Engineer: The target is tubulin-specific chaperone A-like isoform X1 from Lineus longissimus: MADTESQQKPDADKVKKIRIQTGVLKRVAKEKLSYAKQAEKETEQLQKMEADSSKCEHDIKLIRNCRDESTNMVRVVGRNLTQAHEKLVGIMREVEDDALVKETEEYKKMLEVLEEAKPALALEPY

The starting design is a 65-residue minibinder: MDKLEKILREAAKEAIEEKASPEEAYKRLSRAIDRFLEENDDVDDDDVLELAFQFHRIVIYHAFR

How does it sit on the target?

Analyst: Its second and third helices lie against target helices. Binder Asp34 and Asp46 form salt bridges with target Arg27 and Lys30, respectively. In the middle, binder Tyr26, Leu49, Phe53 and His56 cover the surface around target Glu31, Tyr35 and Met73. Farther along, binder Ile60 and Phe64 rest on target Cys66 and Glu69. All structures and binding effects here are computed estimates, untested by experiment.

Engineer: Does the replacement L37I hurt the binder's binding?

Analyst: No, it is predicted to help, and this design becomes the reference, the best so far, on which trials build. Leucine and isoleucine at this helix 2 position both only graze target Arg27, so the contacts don't explain the gain.

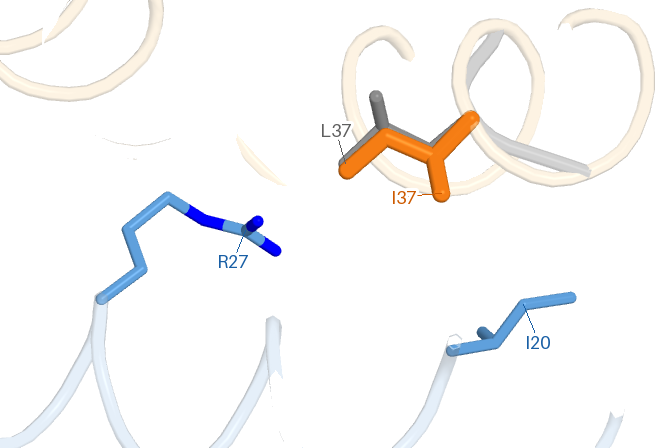
L37I is shown with the old side chain gray, the new one orange, and target Ile20 and Arg27 blue. Dashes in these pictures mark polar contacts in a single prediction; the text goes by what most predictions agree on, which may be fewer bonds.

Engineer: Can you tell me whether R57M improves or worsens binding?

Analyst: It worsens predicted binding, so Arg57 stays on binder helix 3. Methionine preserves the packing against target Gln38 but, being uncharged, gives up a salt bridge to target Glu42. That probably accounts for the cost in this reference.

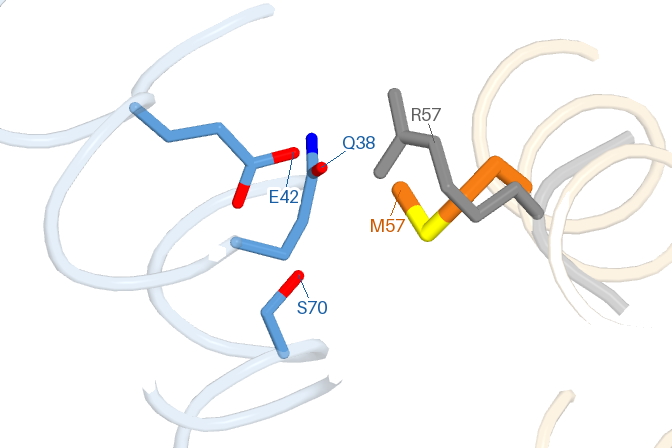
R57M is shown with target Gln38, Glu42 and Ser70.

Engineer: Does E38Y strengthen the binder's hold on the target?

Analyst: No, modeled binding gets weaker, and binder Glu38 stays. This helix 2 glutamate brushes target Lys16 and Ile20, whereas tyrosine settles against Ile20. Losing a negative charge near the lysine may outweigh the added packing.

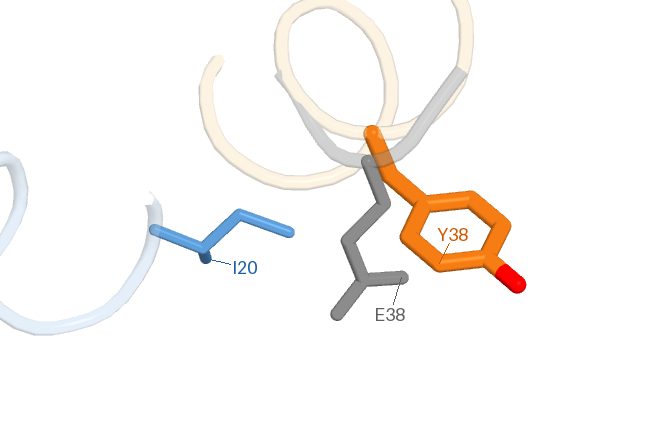
E38Y is shown with target Ile20.

Engineer: What happens to affinity when D34E+F64G is introduced?

Analyst: Predicted affinity falls, and neither is kept. On helix 2, the longer glutamate loses the aspartate's salt bridge to target Arg27. On helix 3, glycine removes the ring that lies against target Asn65 and Glu69, and it also tends to destabilize helices. Either replacement could be responsible.

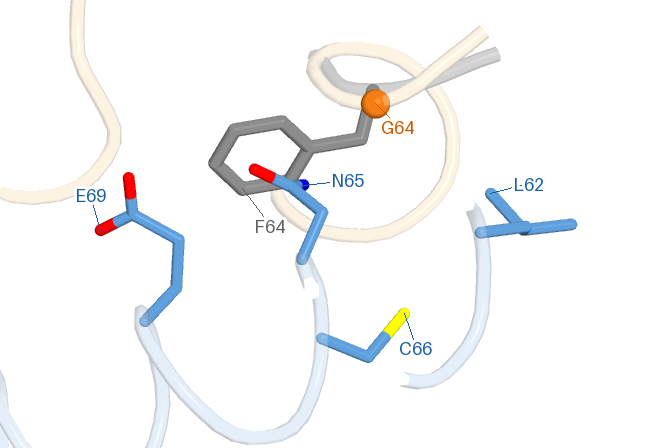
F64G is shown with target Leu62, Asn65, Cys66 and Glu69.

Engineer: Does E23V+I33V+F64H hurt binding?

Analyst: No, it is predicted to help greatly, and all three enter the reference. On binder helix 2, Val23 keeps the contact with target Val76, a natural partner for a nonpolar side chain, while Val33 lets go of target Arg27. Binder His64 retains the packing against target Asn65 and Glu69 and adds a hydrogen bond to Glu69, which phenylalanine's ring cannot make.

Elsewhere, binder Ile37 and Asp45 now lean on target Arg27, with Asp45 forming a salt bridge, and binder Asp41 loses its bridge to target Arg19. No single replacement can be credited.

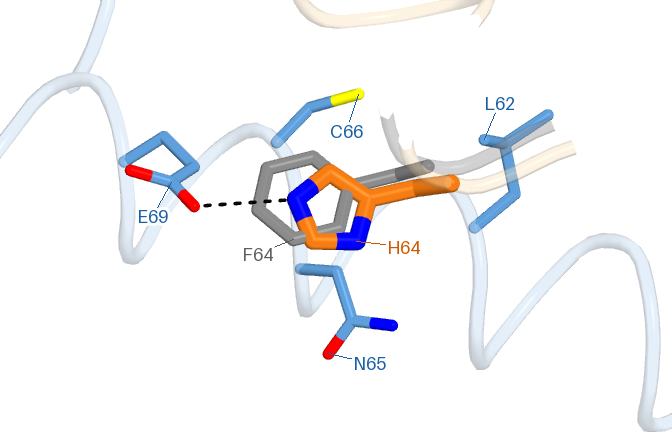
F64H is shown with target Leu62, Asn65, Cys66 and Glu69.

Engineer: Does D34E+I60F improve or worsen binding?

Analyst: It sharply worsens predicted binding, so the reference stands. Binder Glu34 again misses the bridge to target Arg27. On helix 3, phenylalanine meets target Cys66 and Glu69 as isoleucine does, but binder His64 loses its hydrogen bond and binder Asp46 its packing against target Lys30. The larger ring may disturb the fit, though this trial doesn't isolate it.

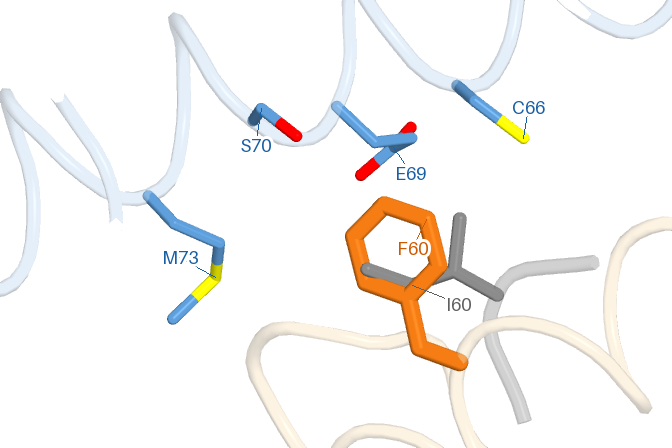
I60F is shown with target Cys66, Glu69, Ser70 and Met73.

Engineer: Does D45A+D46Y+F53A strengthen the hold?

Analyst: No, binding is predicted to be far weaker, and the set is dropped. These helix 3 replacements remove the acids paired with target Arg27 and Lys30, along with the ring covering target Ser34, Tyr35 and Gln38. The altered binder cannot be placed reliably on the target, so its contacts are unknown.

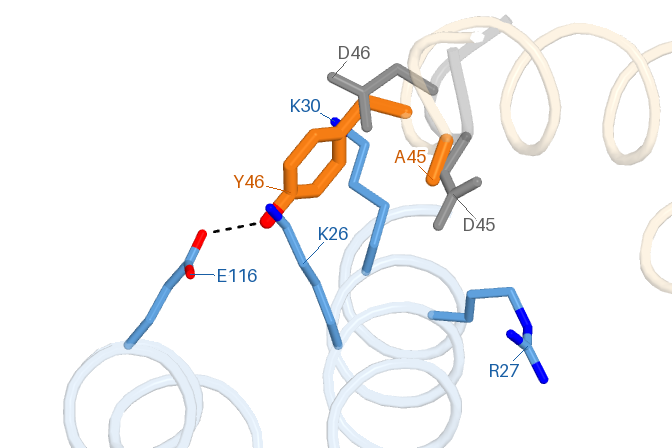
D46Y and D45A are shown with target Lys26, Arg27, Lys30 and Glu116.

Engineer: What happens to affinity with D45N?

Analyst: Computed affinity falls, so binder Asp45 stays. Asparagine is similar in size but neutral, and it loses both the salt bridge and the packing with target Arg27. That suggests the negative charge matters here.

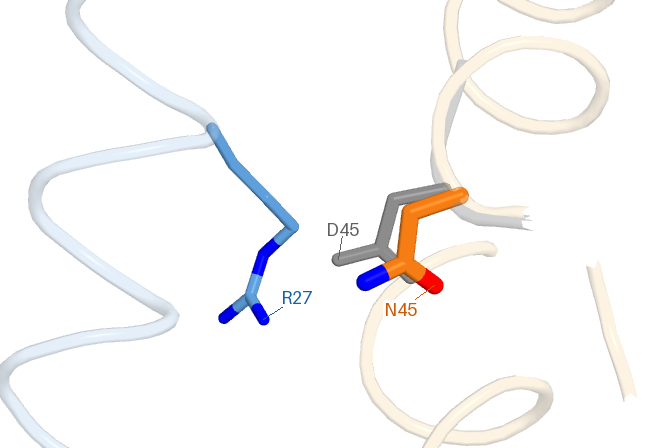
D45N is shown with target Arg27.

Engineer: Does P22A+D34Y hurt binding?

Analyst: No, it is predicted to help, and both helix 2 replacements join the reference. Proline rests against target Glu69, whereas alanine only skims it and Met73. Binder Tyr34 trades the salt bridge with target Arg27 for a hydrogen bond, and lies against both Arg27 and target Val24. Binder Asp46 loses its packing against target Lys30. A ring with a polar tip plausibly suits this partly nonpolar, partly charged patch, but the alanine may contribute too.

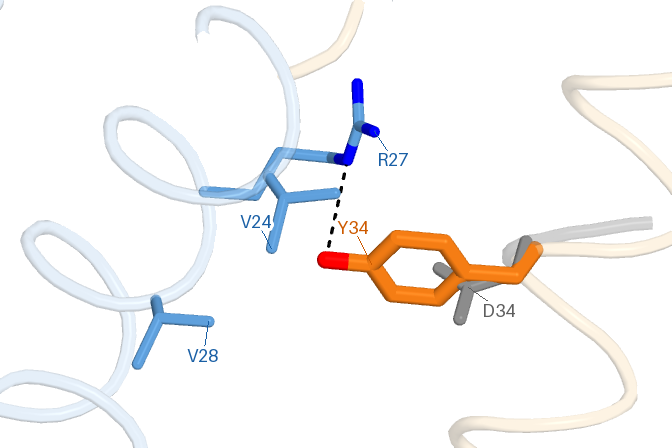
D34Y is shown with target Val24, Arg27 and Val28.

Engineer: Can you tell me whether L49F improves or worsens binding?

Analyst: It worsens modeled binding, so binder Leu49 remains. From helix 3, leucine fits against target Arg27, Lys30 and Glu31. Phenylalanine keeps the latter two but exchanges Arg27 for target Ser34, perhaps because its rigid ring fits the space less well.

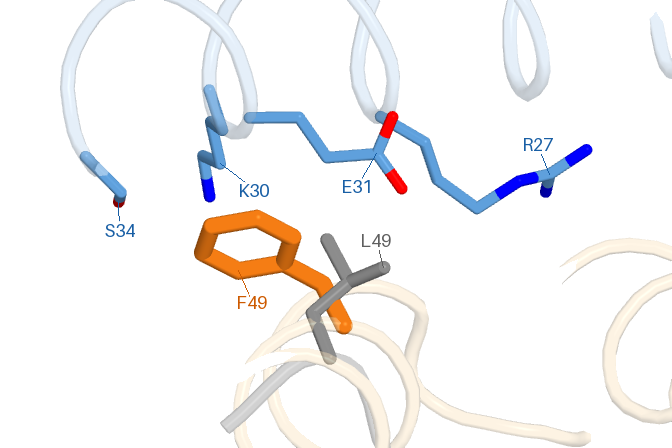
L49F is shown with target Arg27, Lys30, Glu31 and Ser34.

Engineer: Does D46Q+L49Q+H56M strengthen the hold?

Analyst: No, predicted binding gets much weaker, and none is kept. Along binder helix 3, Gln46 loses the salt bridge to target Lys30, and Gln49 holds only target Glu31. Binder Met56 still touches target Tyr35 but lacks histidine's hydrogen bond to it and its contact with target Met73.

Binder Tyr34 and His64 also lose their hydrogen bonds, and binder Tyr26 leaves target Tyr35, although binder Ala22 gains packing against target Glu69. The cost may be spread across several of these losses.

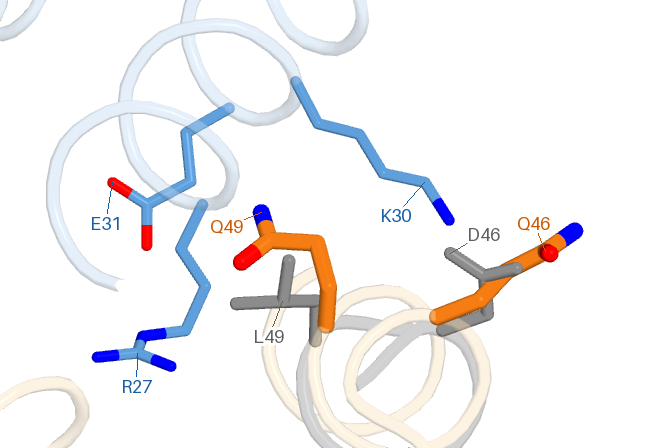
L49Q and D46Q are shown with target Arg27, Lys30 and Glu31.

Engineer: What happens to affinity with Y26W+L49V+R57A?

Analyst: Predicted affinity holds about steady, and the reference is unchanged. On helix 2, tryptophan gives up tyrosine's contacts with target Glu31 and Tyr35, including the Glu31 hydrogen bond, but reaches target Val76 and Asn80. Binder Val49 keeps leucine's partners. Binder Ala57 loses target Gln38 but removes a positive charge near target Lys41.

Binder Tyr34 also releases target Arg27, binder Asp46 exchanges its bridge to target Lys30 for packing, and binder Asp45 gains target Lys26. Gains and losses may cancel.

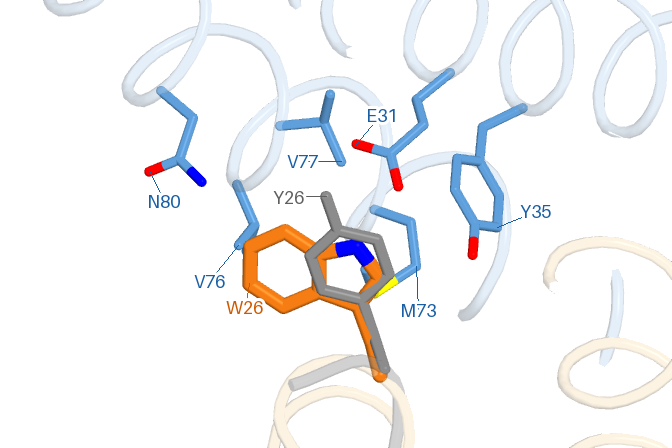
Y26W is shown with target Glu31, Tyr35, Met73, Val76, Val77 and Asn80.

Engineer: Does A22S hurt binding?

Analyst: No, modeled binding is essentially unchanged, so binder Ala22 stays. Serine forms a hydrogen bond with target Glu69, which alanine scarcely reaches. The bond may only repay the cost of taking those polar groups away from water.

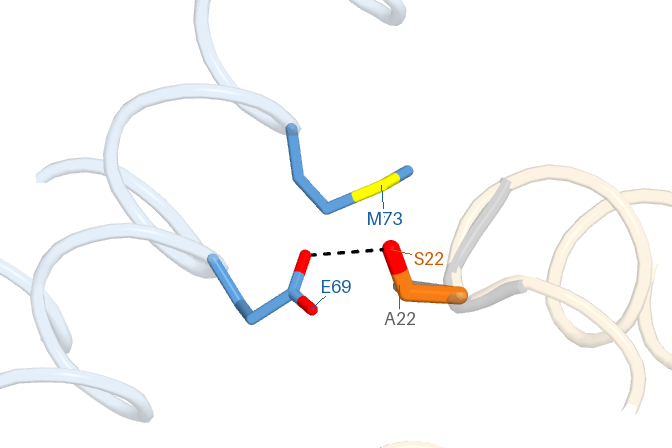
A22S is shown with target Glu69 and Met73.

Engineer: Does I37R+L49I improve or worsen binding?

Analyst: It worsens predicted binding, and neither carries forward. Binder Arg37 replaces packing against target Arg27 with a nearby positive charge, which probably repels it. Binder Ile49 keeps target Arg27 and Lys30 but loses Glu31. Binder Tyr34 and Tyr26 also part from target Arg27 and Tyr35, respectively. New packing from binder Asp46 and a hydrogen bond from binder Arg57 to target Gln38 apparently don't compensate.

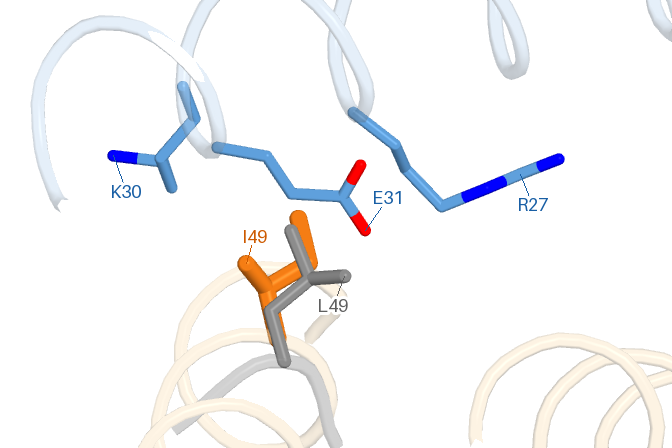
L49I is shown with target Arg27, Lys30 and Glu31.

Engineer: Does Y26W+F53L strengthen the hold?

Analyst: No, binding is expected to be far weaker, so the reference stands. Binder Trp26 here keeps tyrosine's contacts and adds target Val76. Binder Leu53 retains target Tyr35 but loses Ser34 and Gln38. Target Arg27 also loses its hydrogen bond with binder Tyr34 and its contact with binder Leu49. Reduced coverage at binder position 53 is a plausible cause, but it isn't isolated.

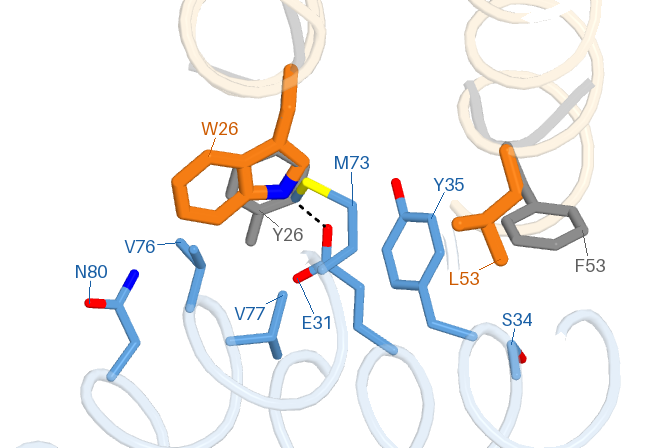
Y26W and F53L are shown with target residues including Glu31, Ser34, Tyr35, Met73 and Val76.

Engineer: What happens to affinity with D45E+R65A?

Analyst: Computed affinity stays about level, and neither is adopted. Binder Glu45 keeps the salt bridge to target Arg27 without aspartate's packing. In the binder's terminal loop, arginine only brushes target His58 and Leu62, and alanine still brushes Leu62. Binder Tyr34 loses its hydrogen bond, while binder Asp46 gains packing against target Lys30.

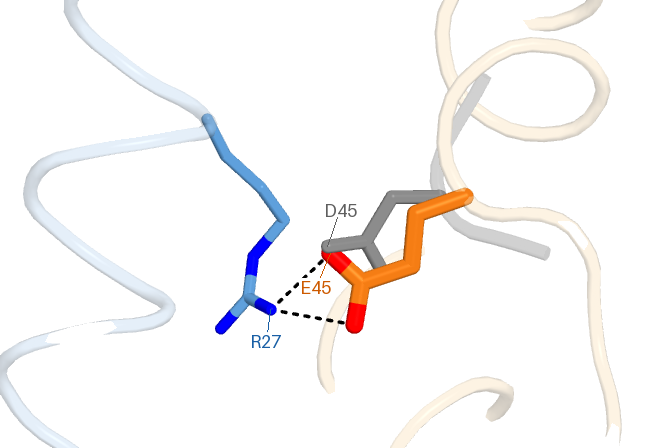
D45E, from the paired replacement, is shown with target Arg27.

Engineer: Does D45E alone hurt binding?

Analyst: No, predicted binding is essentially unchanged, and binder Asp45 stays. The salt bridge to target Arg27 survives, with the same shifts at binder Tyr34 and Asp46. Taken with D45N, this suggests charge matters more than length here. It also implies that R65A makes little difference.

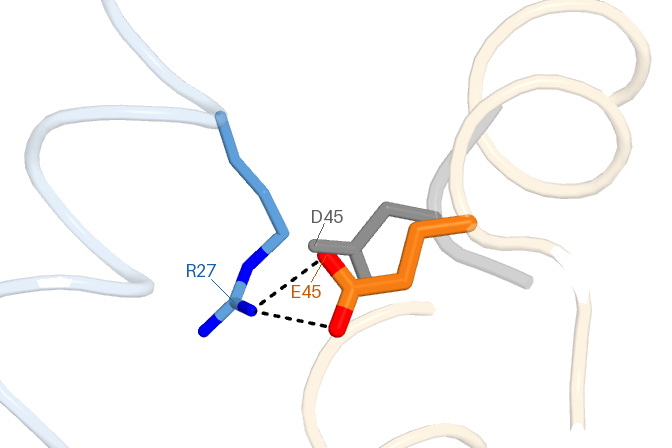
D45E is shown with target Arg27.

Engineer: Which design is best overall?

Analyst: The one carrying P22A+E23V+I33V+D34Y+L37I+F64H has a confidently modeled interface and is predicted to bind far better than the start. Its sequence is: MDKLEKILREAAKEAIEEKASAVEAYKRLSRAVYRFIEENDDVDDDDVLELAFQFHRIVIYHAHR

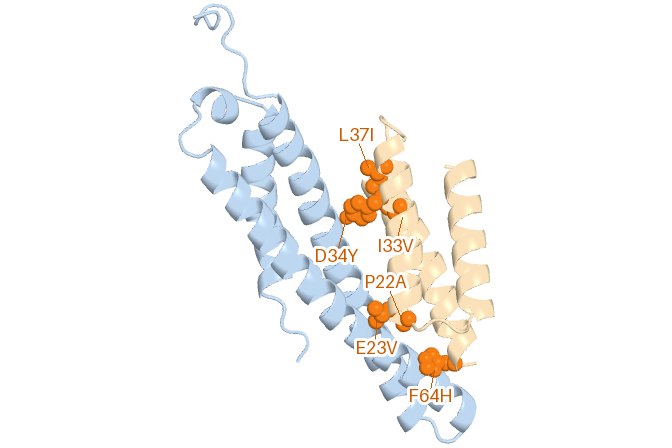
The final complex is shown with the target pale blue, the binder pale orange, and side chains that differ from the start as orange spheres.

Engineer: What does this target want from a binder?

Analyst: Around target Arg27 and Lys30, the predictions favor acids at binder positions 45 and 46, with Tyr34, Ile37 and an aliphatic residue such as Leu49 packed alongside. In the middle, they favor binder Phe53 for broad aromatic coverage, and binder Tyr26 and His56, whose rings both pack and hydrogen-bond to target Glu31 and Tyr35, respectively. Binder Val23 offers a nonpolar partner to target Val76, while binder Ile60 and His64 give target Glu69 packing and a hydrogen bond. Many of these preferences come from combined replacements and are tentative.

Single replacements argue against neutralizing binder position 45, or introducing phenylalanine at 49, tyrosine at 38 or methionine at 57. Combined ones caution against glutamate at 34, a positive charge at 37, a smaller side chain at 53, a bulkier one at 60 and glycine at 64. An extra contact alone does not ensure better predicted binding.